Student: What surface of the target does the binder cover?

Tutor: The target is a DUF2158 domain-containing protein from Hymenobacter montanus. The site spans several strands, a short helix and loops, including stretches near both ends of the chain. Nothing here has been assayed: the structures and all effects on binding are a model's predictions.

Student: The target sequence is: MTMFAVGDTVKLKSGSPVMTVAEVEGDEVVCIWFDKSQQNKQRFPAATLIKNKPRTGSSTIVPIRPPSRHSY

The starting antibody Fv, numbered sequentially along each chain, is: VH: EVQLVESGGGLVQPGGSLKLSCAASGFTISTRSVHWVRQASGKGLEWVGRIRTKVMDYATAYAASMRGRLTISRDDSKNTAFLQMNSLKSDDTAMYYCVIRLGVGLDQWGQGTLVTVSS VL: DIVMTQSPLSLSVTPGEPASISCRSSQSLLTSNGISLLEWYLQKPGQSPQPLIYLASNRFSGVPDRFSGSGSGTDFTLKIIRVEAEDAGTYYCMQILRKPYTFGQGTRLEIK

In silico complex, binder last:
Amino acid sequence: MTMFAVGDTVKLKSGSPVMTVAEVEGDEVVCIWFDKSQQNKQRFPAATLIKNKPRTGSSTIVPIRPPSRHSY
Amino acid sequence: EVQLVESGGGLVQPGGSLKLSCAASGFTISTRSVHWVRQASGKGLEWVGRIRTKVMDYATAYAASMRGRLTISRDDSKNTAFLQMNSLKSDDTAMYYCVIRLGVGLDQWGQGTLVTVSS
Amino acid sequence: DIVMTQSPLSLSVTPGEPASISCRSSQSLLTSNGISLLEWYLQKPGQSPQPLIYLASNRFSGVPDRFSGSGSGTDFTLKIIRVEAEDAGTYYCMQILRKPYTFGQGTRLEIK
């Protein structure tokens, strides 16, 4: 089961730019993202979204360990 | 320390108006919906309404019993939300709480401000 | 409006004994993502309500692990494994699936 909070980064399960959760109310998740410097805002059902998984190695000069299995 | 403080309650005659304030400290309300919940003496809790953030165009929603008599507003620069009540009736007598969702639930409650509608 | 019904409305419990409070909704509170949008609150005498449980089964930060929530869809339960004197007050369930958000009538817990 996936729970979203304000500030989470998410994508559509079908594919999309990375979006930021701006608000959650009921089953509605409000997301914002930028496309060529234009801010976009849209509401999505929670079921259409998946949390964005950061890529490994972003905190070091070289990867410390191989990527683990993906989380949702 | 995170706090919400309601003010503006008091005694008002039927048909009168009253404006409640909810001042936040220790966090910024600009990214959160602000809710109002009331409780008549010895009774249960009743959700009154809420106002969303600027990203959601400050959209409001109200309980049916309150529609047309209440206006919820906010001033994010003052870190404050408001509940304007008009055409007050005796059954509006209650403690009024402002409530903010910091996480996934309604997790920050003020102490309440008492509104008494009586002749 | 979604009607929330609690039972019992009043409960008297000896310290150290368990307590169980039921909450039923007139409509399923399941989201399309399989999460139930049900919360539990405690109002201690003379105080504002305080949060206990979110998403039916998750404790808010600072809530003792003797509190647990369970259930899904329309039937929910709050349990206290061993009641302590500080648990006295009125317990409310609340649905946040559809506006207007609605509370149960409350269950008053007294300590013998």
């Amino acid at each position: 089961m996936t729970m979203f909070a304000v500030g989470d980064t998410v994508k559509l399960k079908s594919g999309s730019p990375v979006m930021t959760v701006a608000e959650v109310e009921g089953d509605e998740v409000v997301c914002i993202w930028f496309d060529k410097s234009q801010q976009n805002k849209q509401r999505f059902p929670a079921a259409t979204l998946i949390k964005n998984k950061p890529r490994t190695g972003s905190s070091t000069i070289v990867p410390i360990r191989p990527p683990s299995r993906h989380s949702y | 320390e995170v706090q919400l403080v309601e003010s503006g309650g008091g005694l008002v005659q039927p048909g009168g108006s009253l404006k409640l304030s909810c001042a936040a400290s220790g966090f910024t309300i600009s990214t959160r919906s602000v809710h109002w919940v009331r409780q008549a003496s010895g009774k249960g809790l009743e959700w009154v309404g809420r106002i969303r953030t600027k990203v959601m165009d400050y959209a409001t929603a109200y309980a049916a019993s309150m529609r047309g008599r209440l206006t919820i507003s906010r001033d994010d620069s003052k870190n404050t939300a408001f509940l304007q009540m008009n055409s007050l009736k005796s059954d509006d007598t209650a403690m009024y709480y402002c409530v903010i969702r910091l996480g996934v639930g309604l997790d920050q409650w003020g102490q309440g401000t008492l509104v008494t509608v009586s002749s | 409006d979604i009607v929330m019904t609690q039972s019992p409305l009043s409960l008297s419990v000896t310290p150290g004994e368990p307590a169980s409070i039921s909450c039923r909704s007139s409509q399923s509170l399941l989201t399309s993502n399989g999460i139930s949008l049900l919360e539990w609150y405690l109002q201690k005498p003379g105080q504002s309500p305080q949060p206990l449980i979110y998403l039916a089964s998750n404790r808010f930060s600072g809530v003792p692990d003797r509190f647990s929530g369970s259930g899904s869809g329309t039937d929910f339960t709050l349990k206290i494994i061993r009641v302590e004197a500080e648990d006295a007050g009125t317990y409310y369930c609340m649905q946040i699936l559809r506006k207007p958000y609605t509370f149960g009538q409350g269950t008053r817990l007294e300590i013998k």

What does the first step, heavy Asp57→Trp + light Tyr54→Trp, do?

Tutor: These sit in CDR-H2 and the light framework. The starting design, our baseline, cannot be placed reliably on the target, so their contacts are unknown. The variant ranks lower and is dropped. Its placement is also uncertain, leaving no structural explanation.

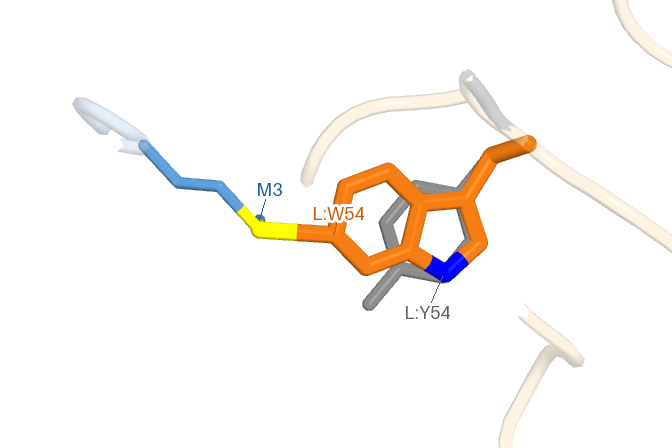
Light Tyr54→Trp near target Met3, with the old binder laid onto the new pose, the old side chain gray, the new one orange and the target blue. In every panel, a dashed line is a polar contact in that particular model; the description keeps to bonds found in a majority of the models.

Student: And heavy Asp57→Asn + light Tyr101→Arg?

Tutor: Light Tyr101 is in CDR-L3, and again neither old residue has known partners. This pair ranks lower too, still without a dependable pose, so the baseline stays.

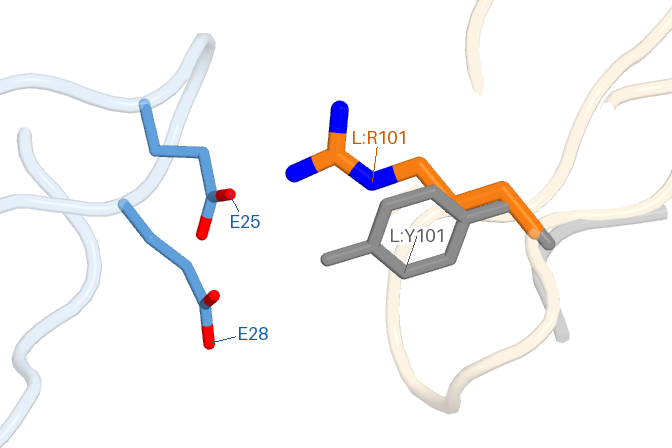
Light Tyr101→Arg near target Glu25 and Glu28, with the old binder laid onto the new pose.

Student: What about light Ile96→Ser?

Tutor: This CDR-L3 isoleucine likewise has no assignable contacts. The mutation ranks higher and becomes the baseline. A credible pose emerges, with the serine just grazing target Gly26. So faint a contact explains little; perhaps removing bulk lets the loops settle against the target.

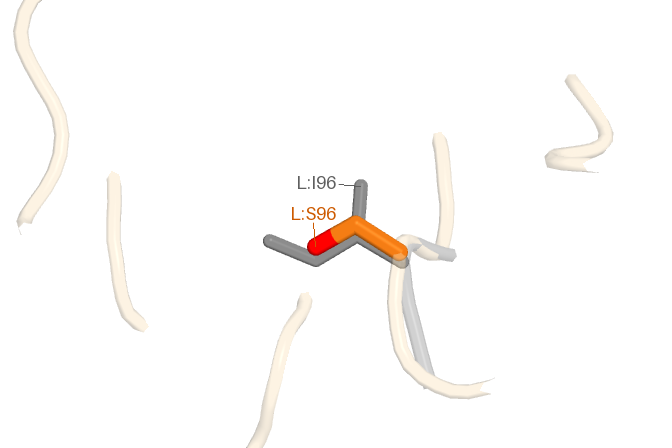
Light Ile96→Ser, with the old binder laid onto the new pose and no target residue close enough to draw.

Student: How does light Thr31→Tyr + light Ile35→Thr fare?

Tutor: In CDR-L1, Thr31 rests against target Asp27, and Ile35 against target Met1, Thr2 and Met3. The result ranks far lower and is discarded. The pose becomes unreliable, possibly through crowding by tyrosine or lost nonpolar packing, but the two effects cannot be separated.

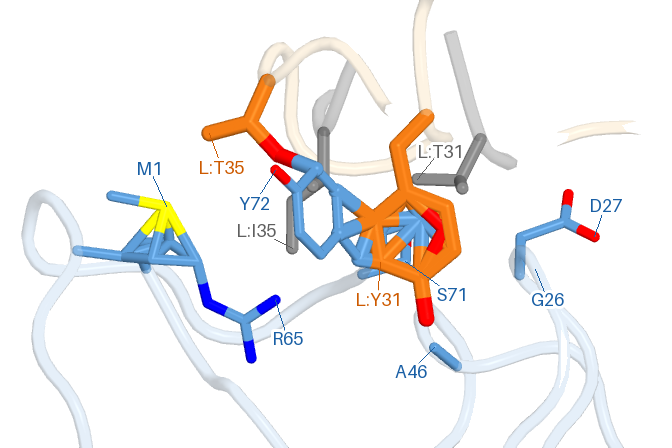
Light Thr31→Tyr + light Ile35→Thr among target residues including Met1, Gly26, Asp27 and Ala46.

Student: And heavy Arg52→Asp + light Ser32→Ala?

Tutor: Heavy Arg52, in CDR-H2, forms salt bridges with target Glu23, Glu25 and Glu28. Light Ser32, in CDR-L1, hydrogen-bonds to target Asp27 and the Ala47 backbone. Replacing both ranks far lower, and no trustworthy pose remains. Aspartate probably repels the glutamates, while alanine lacks serine's hydroxyl; either could be responsible.

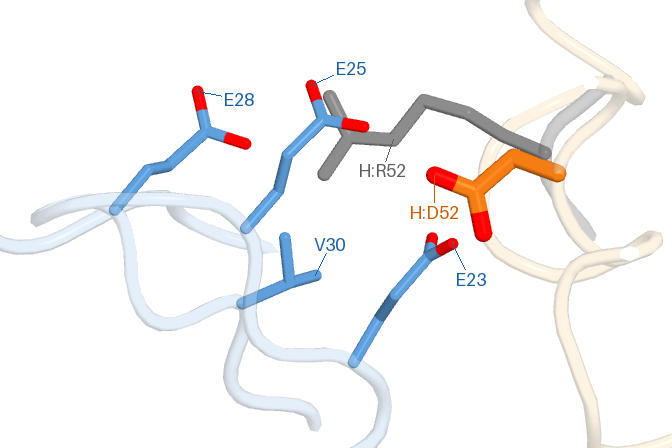
Heavy Arg52→Asp laid onto the earlier pose, beside target Glu23, Glu25, Glu28 and Val30.

Student: What happens with light Tyr101→His?

Tutor: The tyrosine only brushes target Glu25. The ranking is essentially unchanged, so the baseline stands. Histidine finds no consistent partner, suggesting that the original contact contributes little.

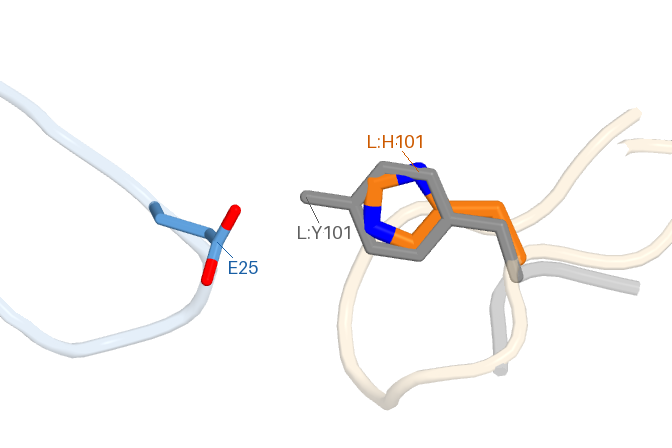
Light Tyr101→His beside target Glu25.

Student: And heavy Leu102→Phe?

Tutor: This CDR-H3 leucine has no stable target contact in the baseline. The variant ranks about level and is not kept. The pose moves, but the ring gains no lasting contact either.

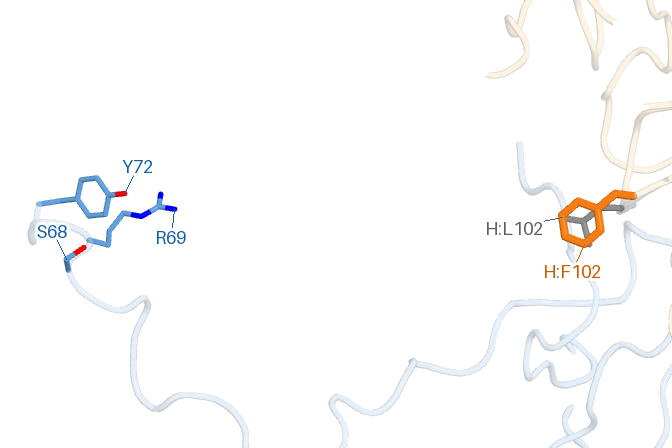
Heavy Leu102→Phe near target Ser68, Arg69 and Tyr72.

Student: What does light Ile35→Val do?

Tutor: That isoleucine lies against target Met1, Thr2 and Met3. The rank hardly moves, and isoleucine stays. The shorter valine reaches only Met1, so the fuller packing appears dispensable.

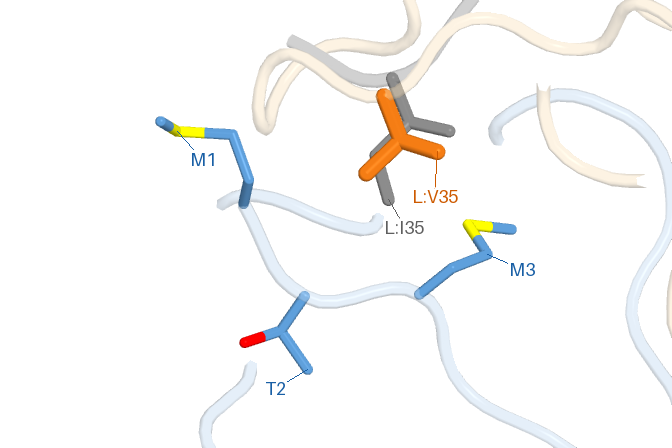
Light Ile35→Val beside target Met1, Thr2 and Met3.

Student: How about heavy Leu106→Phe?

Tutor: Also in CDR-H3, this leucine has no regular partner on the target. Phenylalanine ranks higher and is carried forward. The pose shifts, yet the ring has no regular partner either, so direct contacts don't explain the gain. It may reshape the loop.

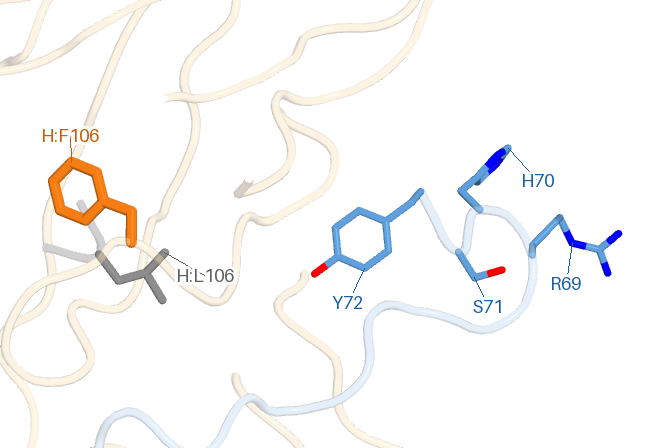
Heavy Leu106→Phe near target Arg69, His70, Ser71 and Tyr72.

Student: And heavy Val104→Met + light Lys99→Asn?

Tutor: Heavy Val104, in CDR-H3, sits against target Met3 and Ile61, while light Lys99, in CDR-L3, forms a salt bridge with target Glu25. The pair roughly ties with the baseline and is set aside. In a shifted pose, methionine keeps only the Met3 contact, asparagine hydrogen-bonds to Glu25, and light Ser32 gains packing against target Ala47. Gains and losses may cancel.

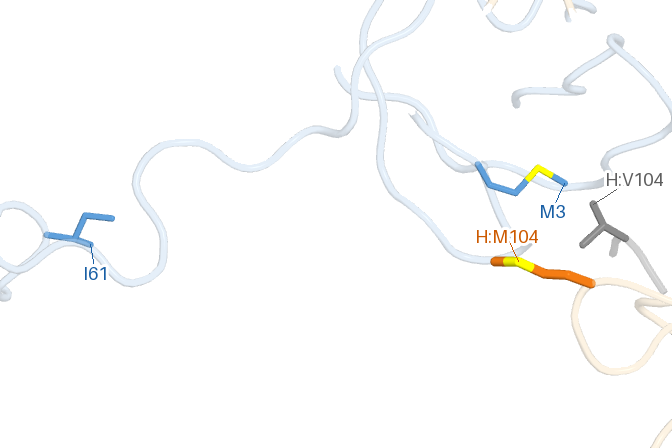
Heavy Val104→Met beside target Met3 and Ile61.

Student: What comes of heavy Arg52→Ser + heavy Val55→Leu?

Tutor: The arginine pairs with the target's glutamate cluster. Its CDR-H2 neighbour Val55 touches target Ala22 and Lys41, with a backbone hydrogen bond to the latter. This variant ranks far lower and has no convincing placement. Both steps removing heavy Arg52 lose the pose, which suggests it is an anchor, though neither changes it alone.

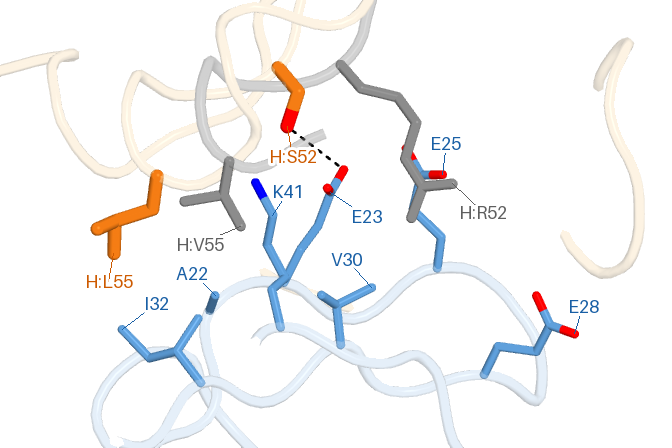
Heavy Arg52→Ser + heavy Val55→Leu among target residues including Ala22, Glu23, Glu25, Glu28 and Lys41.

Student: And heavy Ser33→Leu + light Ile35→Asn?

Tutor: Heavy Ser33, in CDR-H1, scarcely reaches target Glu23, and light Ile35 now leans on target Thr2 and Met3. Together the mutations rank higher, and both enter the baseline. Leucine packs against Glu23, while asparagine touches target Met1 and hydrogen-bonds to the Thr2 backbone.

The pose also adjusts. Heavy Thr53 gains a backbone hydrogen bond to Glu23, heavy Met56 settles against that glutamate, and light Phe67 meets target Tyr72, while heavy Arg52 loses its packing against Glu23 and Glu25. The added contacts plausibly help, but neither mutation can take sole credit.

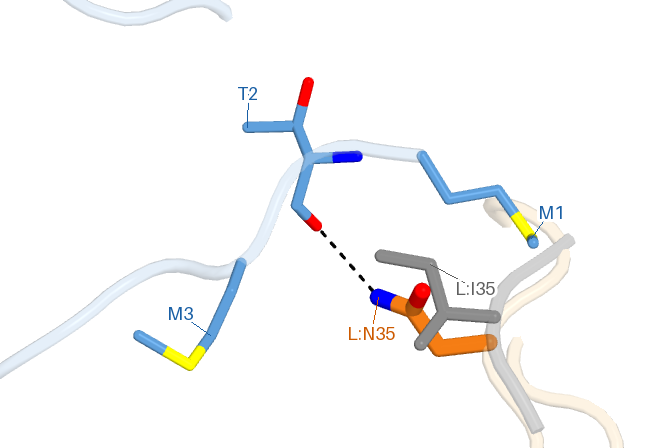
Light Ile35→Asn beside target Met1, Thr2 and Met3.

Student: What about heavy Arg32→Glu?

Tutor: This CDR-H1 arginine makes no persistent contact with the target. Reversing its charge ranks far lower, so arginine stays. The pose turns uncertain, which the contacts don't explain; longer-range electrostatics or an altered loop shape might.

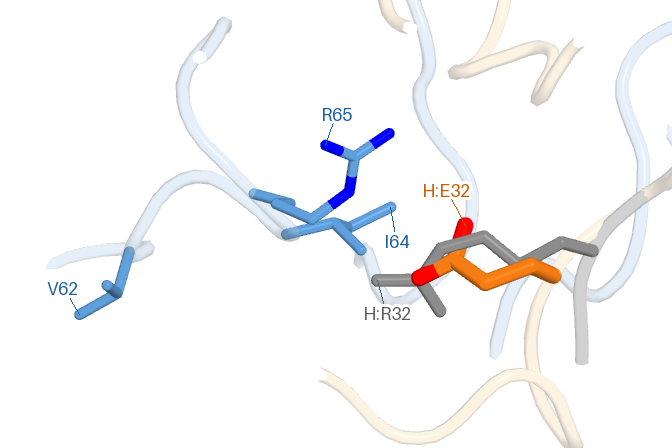
Heavy Arg32→Glu near target Val62, Ile64 and Arg65.

Student: How does heavy Thr31→Asn + light Lys99→Leu fare?

Tutor: Heavy Thr31, in CDR-H1, has no settled partner, and light Lys99 still pairs with target Glu25. The combination ranks higher and becomes the baseline. Asparagine skims target Val6, and leucine only grazes Glu25. These slight contacts don't account for the gain, though the lost salt bridge may not have repaid the cost of stripping water from its charges.

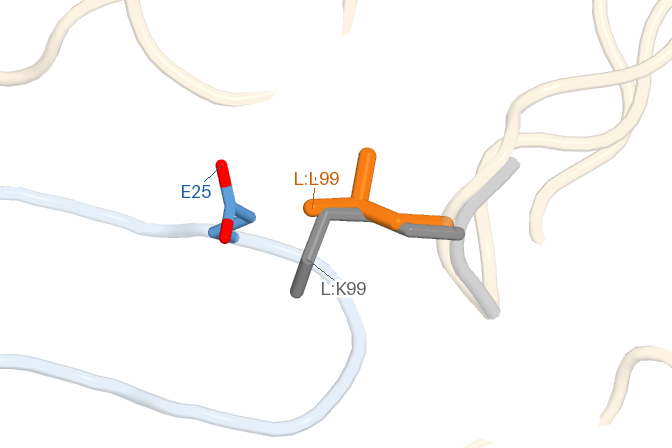
Light Lys99→Leu beside target Glu25.

Student: And heavy Leu102→Thr + light Leu99→Lys?

Tutor: In this baseline, heavy Leu102 rests against target Val6, and light Leu99 lightly touches target Glu25. The variant ranks lower and is dropped. As the pose shifts, lysine restores the Glu25 salt bridge and light Asn33 gains contact with target Ala47, but threonine loses Val6. Lost hydrophobic packing, the returning charge or both could be the cause.

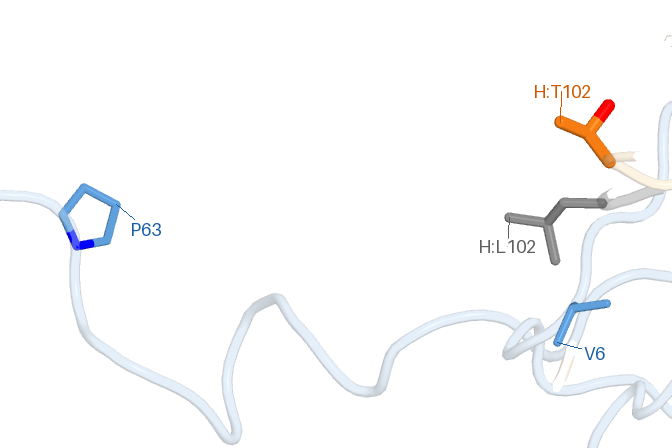
Heavy Leu102→Thr near target Val6 and Pro63.

Student: Which design comes out best overall?

Tutor: The one carrying heavy Thr31→Asn + heavy Ser33→Leu + heavy Leu106→Phe + light Ile35→Asn + light Ile96→Ser + light Lys99→Leu. It ranks far higher than the start, with a confidently predicted interface.

Its sequence is: VH: EVQLVESGGGLVQPGGSLKLSCAASGFTISNRLVHWVRQASGKGLEWVGRIRTKVMDYATAYAASMRGRLTISRDDSKNTAFLQMNSLKSDDTAMYYCVIRLGVGFDQWGQGTLVTVSS VL: DIVMTQSPLSLSVTPGEPASISCRSSQSLLTSNGNSLLEWYLQKPGQSPQPLIYLASNRFSGVPDRFSGSGSGTDFTLKIIRVEAEDAGTYYCMQSLRLPYTFGQGTRLEIK

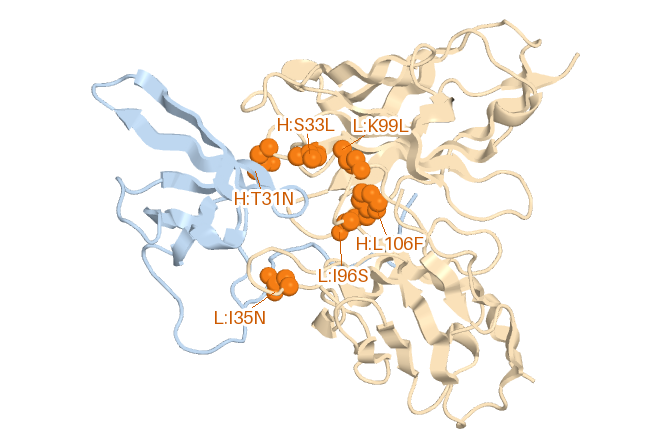
The whole final complex, with the target pale blue, the binder pale orange and side chains that differ from the start as orange spheres.

Student: So what does this target want from a binder?

Tutor: The predictions favor positive charge from CDR-H2 facing the acidic strands: heavy Arg52 bridges target Glu23, Glu25 and Glu28, despite the target's nearby Arg43, and heavy Arg50 also pairs with Glu25. Heavy Leu33, Thr53 and Met56 surround Glu23, while heavy Val55 and Asp57 engage target Lys41.

In CDR-L1 they favor compact polar residues, with light Thr31 and Ser32 at target Asp27, and light Asn33 and Asn35 hydrogen-bonding to the target's Thr2 backbone. Nonpolar side chains suit the target's hydrophobic spots, with heavy Val104 and light Leu55 at Met3, and heavy Leu102 at Val6. Light Ser96 and heavy Phe106 are each favored, apparently indirectly.

The predictions argue against an acid at heavy position 32 and, on evidence from paired mutations only, against replacing heavy Arg52 or disturbing light Thr31 and Ser32. Nor is every salt bridge worth keeping: the best design does without one at light position 99.